# Recognizing exposed strands on a phosphoglycerate mutase

An exposed β-strand poses a double problem for a binding partner. Its backbone offers hydrogen bonds only in a narrow range of geometries, while its side chains set hydrocarbon and charge close together. The site studied here, on the 2,3-bisphosphoglycerate-dependent phosphoglycerate mutase of Deinococcus, presented such strands and their adjoining loops to an 80-residue minibinder.

Target sequence: MELLLIRHAQSLNNHLTGDPEYAARRQADPPLTELGRQQALRLASWAADDPFCQRITHLHTSLTTRAVQTAAPLARALGLSVHGLTEAYECGGLNSGPDGGFAPVMGRDHVSLQIDCPDLLWPDEIRGQAWEGGGEPWDPTGFAGRAANVSRHLRRVADEADVVALITHHDFAQYLIAELLGLPALHGEGLTFRLNNTATAHIELIPDPSGSDRRVLHWVNRTAHLTPDLLTL

Starting binder sequence: MAKDFKADIELEIKNGDTVVTVKHKSGKATAEVSPGSKVTVKEEDNSVLVEIEFPSGSKLFLNIKENDKGEVVIEVQFKR

Modelled complex:
Amino acid sequence: MELLLIRHAQSLNNHLTGDPEYAARRQADPPLTELGRQQALRLASWAADDPFCQRITHLHTSLTTRAVQTAAPLARALGLSVHGLTEAYECGGLNSGPDGGFAPVMGRDHVSLQIDCPDLLWPDEIRGQAWEGGGEPWDPTGFAGRAANVSRHLRRVADEADVVALITHHDFAQYLIAELLGLPALHGEGLTFRLNNTATAHIELIPDPSGSDRRVLHWVNRTAHLTPDLLTL
Amino acid sequence: MAKDFKADIELEIKNGDTVVTVKHKSGKATAEVSPGSKVTVKEEDNSVLVEIEFPSGSKLFLNIKENDKGEVVIEVQFKR
Repeated sequence: MELLLIRHAQSLNNHLTGDPEYAARRQADPPLTELGRQQALRLASWAADDPFCQRITHLHTSLTTRAVQTAAPLARALGLSVHGLTEAYECGGLNSGPDGGFAPVMGRDHVSLQIDCPDLLWPDEIRGQAWEGGGEPWDPTGFAGRAANVSRHLRRVADEADVVALITHHDFAQYLIAELLGLPALHGEGLTFRLNNTATAHIELIPDPSGSDRRVLHWVNRTAHLTPDLLTL
Repeated sequence: MAKDFKADIELEIKNGDTVVTVKHKSGKATAEVSPGSKVTVKEEDNSVLVEIEFPSGSKLFLNIKENDKGEVVIEVQFKR
């Protein structure tokens, strides 16, 4: 199985980085900026012509607005449905921020998110319900456990020579990459993989008859679809 | 010794962090490592080894090489 991990395109909150009014202006579930929409279109156009991306058989996304909006043009370009994955959300989940005491915030429902991504398939375990927004304490052990759940899920649904893409988030991806490579959480050691908006990471899991999978990292932070003026963090 | 490098390693200090960039024909990999870590690079004929020793004394080894299909792969090992 091969995985292509994709960080969502630039969101409103990414754009607000460094703004002295950040706490008042941030959103719990920010949409893409106009630049973020351009990044998502560039990713989709590039993927349609890329021999590796043409092999993608499964496309997953977190249920945040910014991830779903990133997935939509990619799904259209590849002719794929998009599988919502409830556990692929950012560390800490949706919250009200400092002005709201970081209270958990509900995500959008399936009908609402289908306005942004018509090809979005809802997770069966929350059928008929909105996603609850992932409310969780800020706990690295919890983040690593959730990453293990996501890894197990992807391995169950793609158990052949499949190429699986997942649109997810900068901080959660740190735990997911470590999990997929059989490493402890490197973020606690002070290492952070750089992931620009719409950057990709490619990890391959090769079955070994002796019982242990071989784990291969091919790249992290590939942005070949972006020109320098579209490169954001 | 004759070398056939498939990857370039760049080291840069940015905001106190060491930025390690591995560049290869399929793209790049970039990581930021907090202050106090030691990064060493050993170049061999058909591979590059990057060792990162964290302030804790734990080590991450990145062995950058080319597989039989001509693809760049990064083999990763952690040692506490």

All structures and binding effects described here were computed, and confirming them would take experiments.

In the starting model, the binder's third strand paired with the backbone of target Thr192, Arg194 and Val220, and its seventh strand with target Leu217. Each step altered the running best and was compared with it, and substitutions were carried forward only where stated. Residues numbered up to 80 belong to the binder, and those above 180 to the target.

## Lysine 28 to arginine, isoleucine 74 to methionine, arginine 80 to tryptophan

Binder Lys28 had paired with the backbone of target Val220, Ile74 had paired with and rested against Leu217, and Arg80 had formed a salt bridge with Glu189. Replacing all three was predicted to be severely damaging. No reliable bound structure emerged, so the cause could not be located.

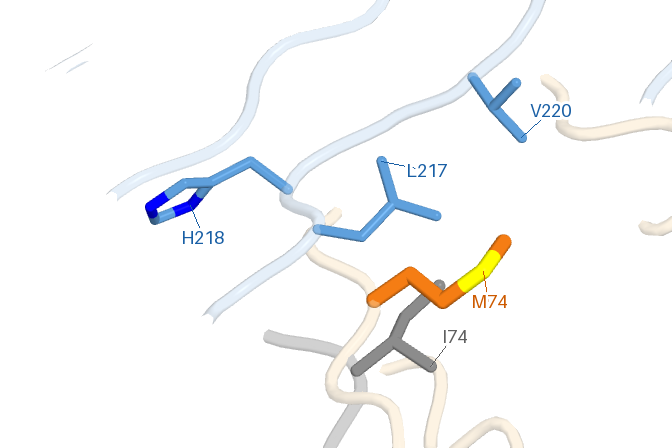
Isoleucine 74 to methionine near target Leu217, His218 and Val220, with the old side chain gray, the new one orange and target residues blue. These views use one predicted model apiece and draw its polar contacts as dashes; the text follows the consensus of the predictions, so the two can differ.

## Phenylalanine 54 to tryptophan, serine 56 to aspartate, isoleucine 74 to leucine

Phe54 had lain against target Glu189 and Leu191, Ser56 had hydrogen-bonded to Glu189, and Ile74 had contacted Leu217. This step was predicted to be highly damaging, leaving the binder's placement uncertain. Aspartate might have repelled Glu189, although no variant tested it alone.

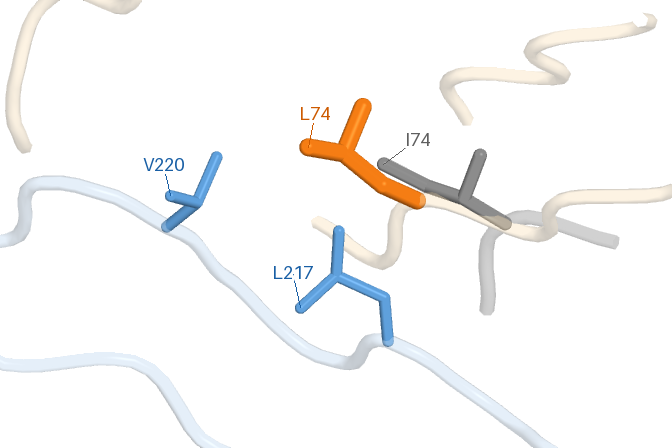
Isoleucine 74 to leucine beside target Leu217 and Val220.

## Glutamate 32 to isoleucine, glutamine 77 to serine

Glu32 had paired with target Thr192 and formed a salt bridge with Arg194, whereas Gln77, in the seventh strand, had no lasting contact. Predicted to be strongly advantageous, the pair entered the running best. Ile32 kept the backbone bond and leaned on Arg194, and Ser77 grazed Leu183. These modest changes did not readily explain so large a gain.

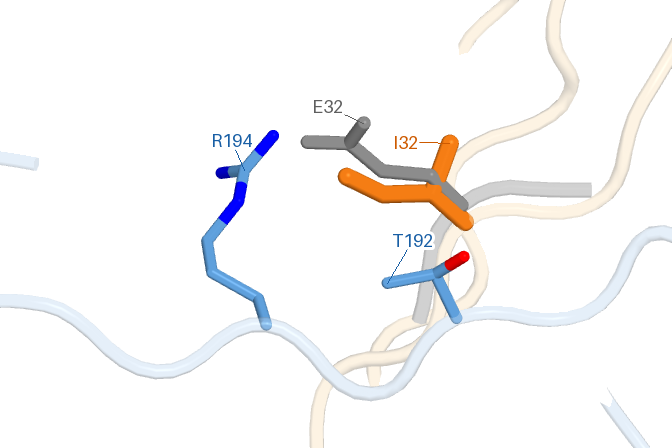
Glutamate 32 to isoleucine beside target Thr192 and Arg194.

## Phenylalanine 54 to histidine

From the fifth strand, Phe54 had covered target Glu189 and Leu191. This substitution alone was predicted to be severely damaging, and no dependable complex was obtained. The smaller, more polar imidazole was probably a poor partner for leucine and the hydrocarbon stem of glutamate.

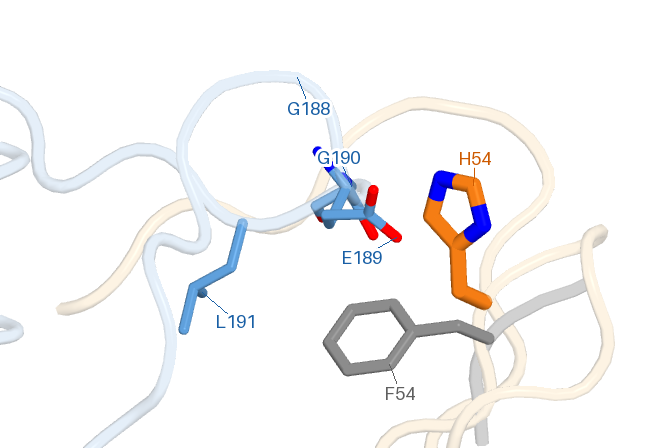
Phenylalanine 54 to histidine near target Glu189, Gly190 and Leu191.

## Isoleucine 32 to serine, asparagine 67 to threonine

Ile32 had rested on target Arg194, while Asn67, in the sixth strand, had brushed His218. The predicted effect was damaging. Ser32 retained the bond to Thr192 but lost the packing, Thr67 had no steady contact, and a backbone bond from binder Val72 to His218 disappeared. These losses may have outweighed new contacts from binder His24 and Val76.

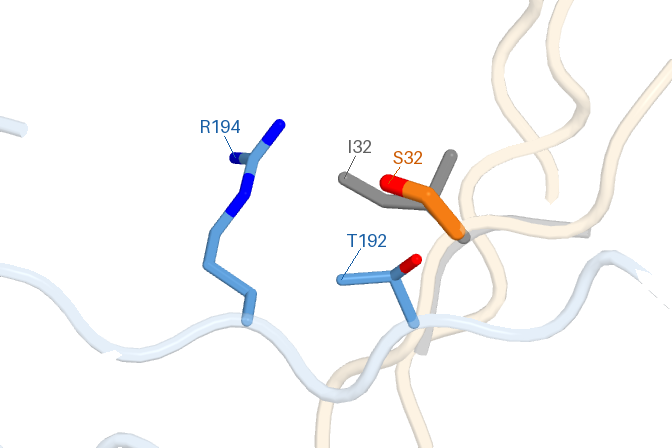
Isoleucine 32 to serine beside target Thr192 and Arg194.

## Phenylalanine 78 to leucine

Phe78, in the seventh strand, had spanned target Pro184, Leu186 and Glu189. Leucine was predicted to be highly damaging and gave no trustworthy bound arrangement. Hydrophobicity alone seemed insufficient where a broad, flat ring had met the target loop.

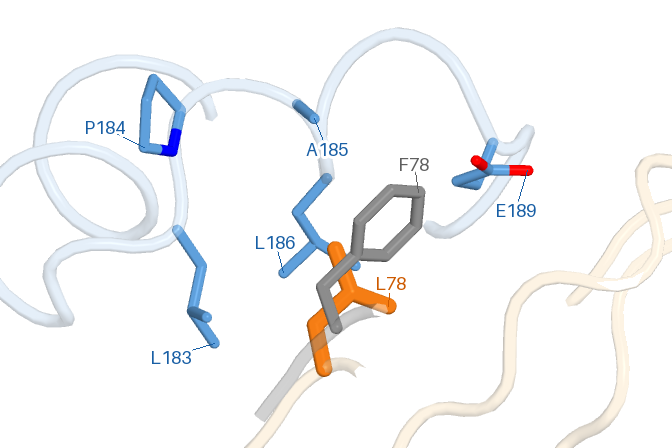
Phenylalanine 78 to leucine near target Leu183, Pro184, Leu186 and Glu189.

## Glutamate 71 to leucine, glutamate 75 to tyrosine

On the same strand, Glu71 had just reached target His218, and Glu75 had formed a salt bridge with Arg214. Together the substitutions were predicted to be severely damaging. Tyr75 settled on Val216, but Leu71 found no steady partner, and backbone bonds from Lys28 to Val220 and from Val72 to His218 vanished. Poorer strand pairing was a plausible cause.

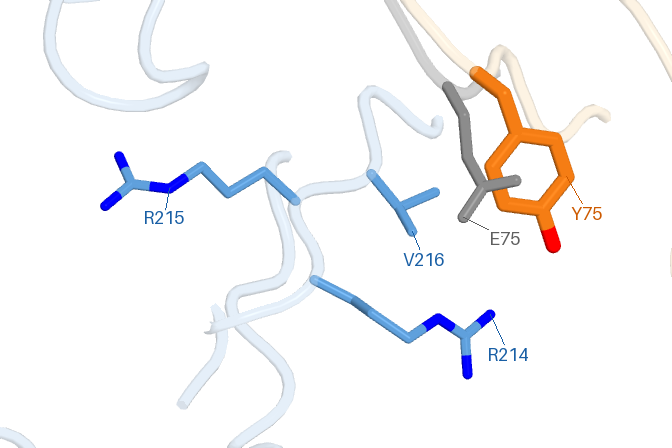
Glutamate 75 to tyrosine beside target Arg214, Arg215 and Val216.

## Lysine 28 to aspartate, isoleucine 32 to glutamate, glutamate 75 to phenylalanine

Lys28 had paired with target Val220, Ile32 had leaned on Arg194, and Glu75 had formed an ion pair with Arg214. The combination was predicted to be advantageous and was carried forward. Asp28 preserved the backbone bond, Glu32 restored the salt bridge to Arg194, and Phe75 lay against Val216. No single substitution could be credited, but position 75 evidently could accommodate a ring, and isoleucine was not essential at 32.

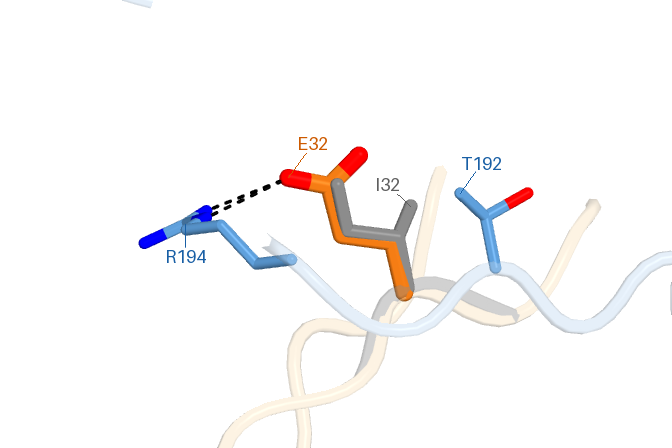
Isoleucine 32 to glutamate beside target Thr192 and Arg194.

## Threonine 30 to phenylalanine, glutamate 32 to asparagine, phenylalanine 54 to serine

Thr30 had paired with target Arg194 and Val220, Glu32 had engaged Thr192 and Arg194, and Phe54 had covered Glu189 and Leu191. The step was predicted to be highly damaging. Phe30 met Asn221 and Asn32 met Arg194, but both lost their backbone bonds, and Ser54 scarcely reached Glu189. Disrupted pairing and the missing ring at 54 probably both contributed.

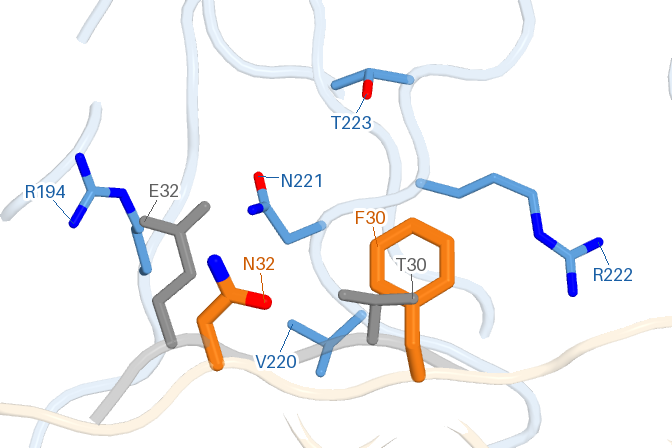
Threonine 30 to phenylalanine and glutamate 32 to asparagine near target Arg194, Val220 and Asn221, with the old binder superimposed on the new pose.

## Alanine 29 to threonine, isoleucine 74 to glutamate, phenylalanine 78 to methionine

Ala29 had nestled against target Trp219 and Val220, Ile74 against Leu217, and Phe78 against Pro184, Leu186 and Glu189. A severely damaging effect was predicted. Glu74 paired with His218 instead of Leu217, Thr29 only skimmed Val220, and Met78 lost Glu189. The third strand's backbone bonds to Val220 also broke, suggesting that the binder had slipped out of alignment.

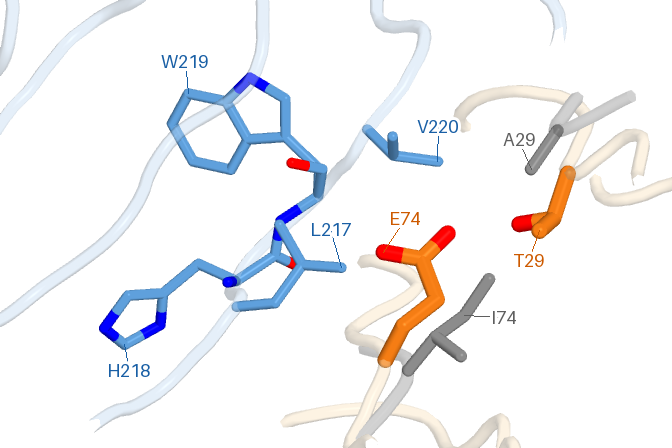
Isoleucine 74 to glutamate and alanine 29 to threonine near target Leu217, His218, Trp219 and Val220, with the old binder superimposed on the new pose.

## Isoleucine 74 to serine

Ile74 had held target Leu217 through both backbone pairing and packing. Serine was predicted to be highly damaging. Both contacts survived, yet Ala29 lost Trp219 and Thr30 lost its bond to Val220. Isoleucine's nonpolar bulk may therefore have helped to seat the third strand as well.

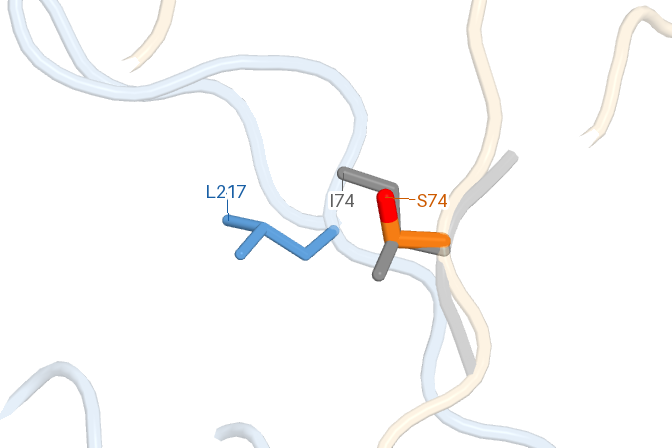
Isoleucine 74 to serine beside target Leu217.

## Alanine 31 to phenylalanine

Ala31, in the third strand, had touched target Leu191 and Phe193. The substitution was predicted to be advantageous and joined the running best. Phe31 kept both partners and also reached Leu217, while Glu32 added packing against Arg194 and Val33 eased away from Leu191. The ring probably filled hydrophobic space that a methyl group had left open.

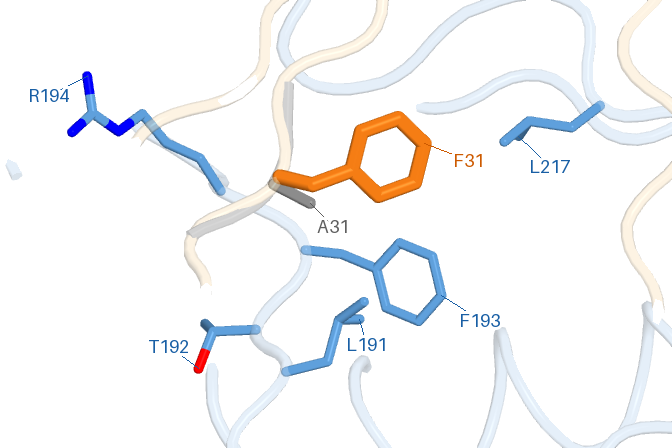
Alanine 31 to phenylalanine among target Leu191, Phe193 and Leu217.

## Glutamate 32 to asparagine, valine 72 to glutamine, arginine 80 to tyrosine

Glu32 had engaged target Thr192 and Arg194, Val72 had bonded through its backbone to His218, and Arg80 by now only grazed Glu189. These substitutions were predicted to be tolerated, with little net change, and were not retained. Asn32 lost Arg194 and Phe31 lost Leu191, but new hydrogen bonds from Gln72 to His218 and from Ser34 to Gly190 may have compensated. Tyr80 brushed Pro184.

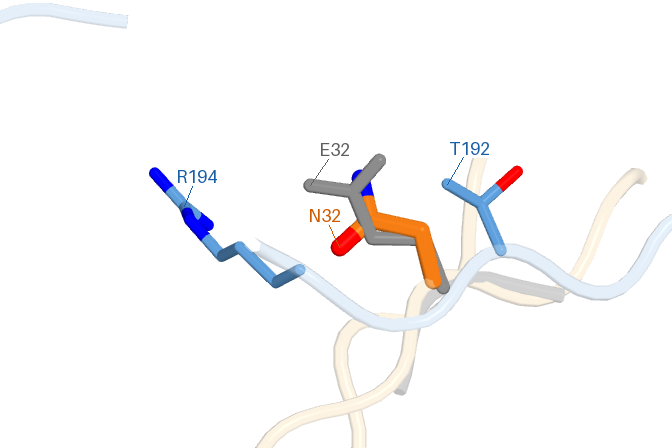
Glutamate 32 to asparagine beside target Thr192 and Arg194.

## Threonine 30 to glutamate

Thr30 had rested on target Arg194 and paired with its backbone and that of Val220. Glutamate was predicted to be tolerated but essentially neutral, so the running best stood. Glu30 kept those contacts and added a salt bridge to Arg194 and a hydrogen bond to Asn221. The cost of stripping water from a carboxylate may have cancelled the gain.

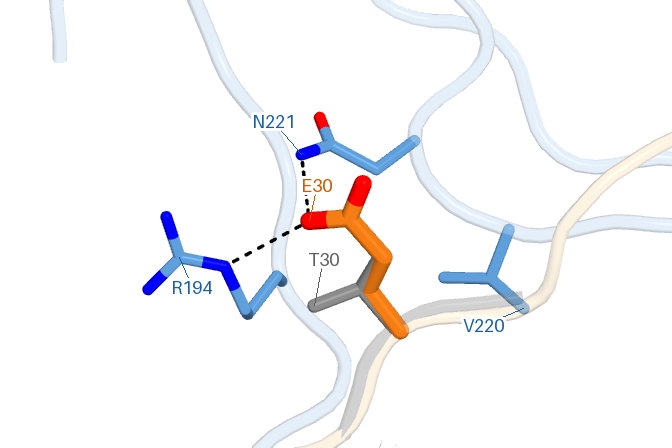
Threonine 30 to glutamate near target Arg194, Val220 and Asn221.

## Alanine 29 to phenylalanine, valine 33 to glutamine

Ala29 had sat against target Trp219 and Val220, while Val33 had lightly touched Gly190 and Leu191. The pair was predicted to be severely damaging. Although Gln33 bonded to the Glu189 backbone, Phe29 lost Trp219, Phe31 lost Leu217, and the backbone bonds to Val220 disappeared. A bulky residue at 29 may have wedged the strands apart.

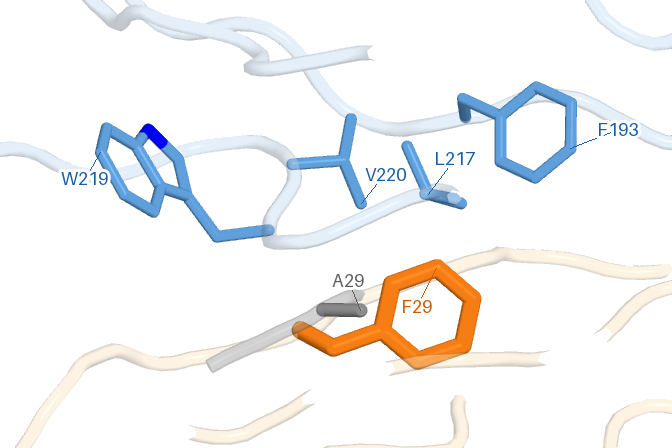
Alanine 29 to phenylalanine among target Phe193, Leu217, Trp219 and Val220.

## Serine 26 to aspartate, phenylalanine 31 to valine, phenylalanine 54 to leucine

Ser26, in a loop, had skimmed target Trp219 and Arg222. Phe31 had contacted Leu191, Phe193 and Leu217, and Phe54 had covered Glu189 and Leu191. The predicted result was highly damaging. Asp26 grazed only Arg222, Val31 fell short of Leu217, and Leu54 lost Glu189. Binder Ala29 and Leu60 also lost packing, so removing both rings may have loosened the wider fit.

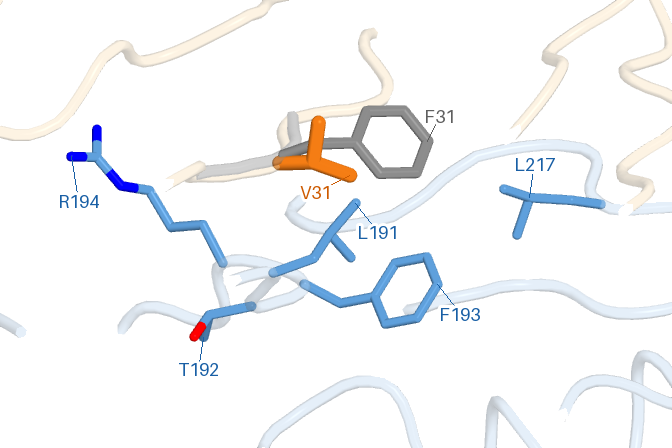
Phenylalanine 31 to valine among target Leu191, Phe193 and Leu217.

## Phenylalanine 31 to arginine, phenylalanine 75 to histidine

Phe31 had occupied the patch formed by target Leu191, Phe193 and Leu217, and Phe75 had lain across Arg214 and Val216. This step was predicted to be severely damaging, and the binder could not be placed with confidence. Burying a charge at 31 was a likely cause, though histidine's share remained unknown.

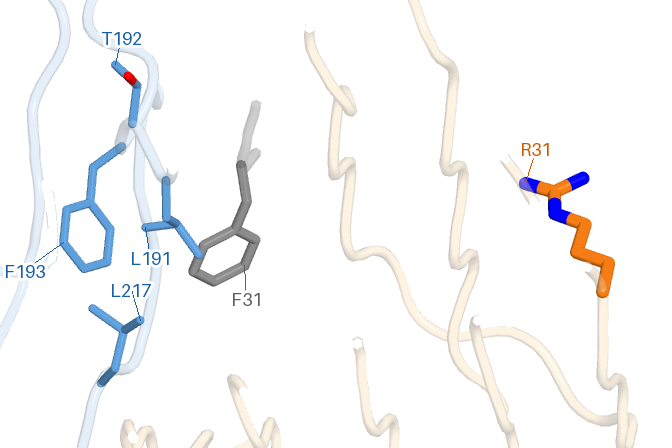
Phenylalanine 31 to arginine near target Leu191, Phe193 and Leu217, with the variant superimposed on the earlier design's pose.

## The resulting design and the preferences of the site

Overall best sequence: MAKDFKADIELEIKNGDTVVTVKHKSGDATFEVSPGSKVTVKEEDNSVLVEIEFPSGSKLFLNIKENDKGEVVIFVSFKR

This design differed from the start by lysine 28 to aspartate, alanine 31 to phenylalanine, glutamate 75 to phenylalanine and glutamine 77 to serine. Together these were predicted to be strongly advantageous, and the interface was modelled with confidence.

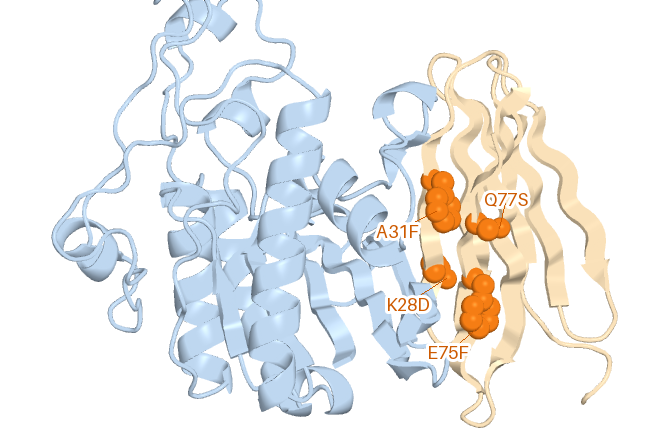
The whole final complex, with the target pale blue, the binder pale orange and side chains that differ from the start as orange spheres.

The predictions favored a binder whose third and seventh strands stayed paired with the target backbone, supported by well-fitted nonpolar side chains. Single substitutions gave the clearest evidence: phenylalanine at 31 against target Leu191, Phe193 and Leu217, phenylalanine at 54 against Glu189 and Leu191, phenylalanine at 78 against Pro184 and Leu186, and isoleucine at 74 against Leu217.

Combined substitutions suggested, less firmly, a small residue at 29, phenylalanine at 75 and serine at 77. Positions facing target Arg194 were more permissive, accepting threonine or glutamate at 30 and, in suitable combinations, glutamate, isoleucine or asparagine at 32. The predictions disfavored smaller or more polar replacements for the nonpolar anchors, and changes that gained a side-chain contact at the expense of backbone pairing.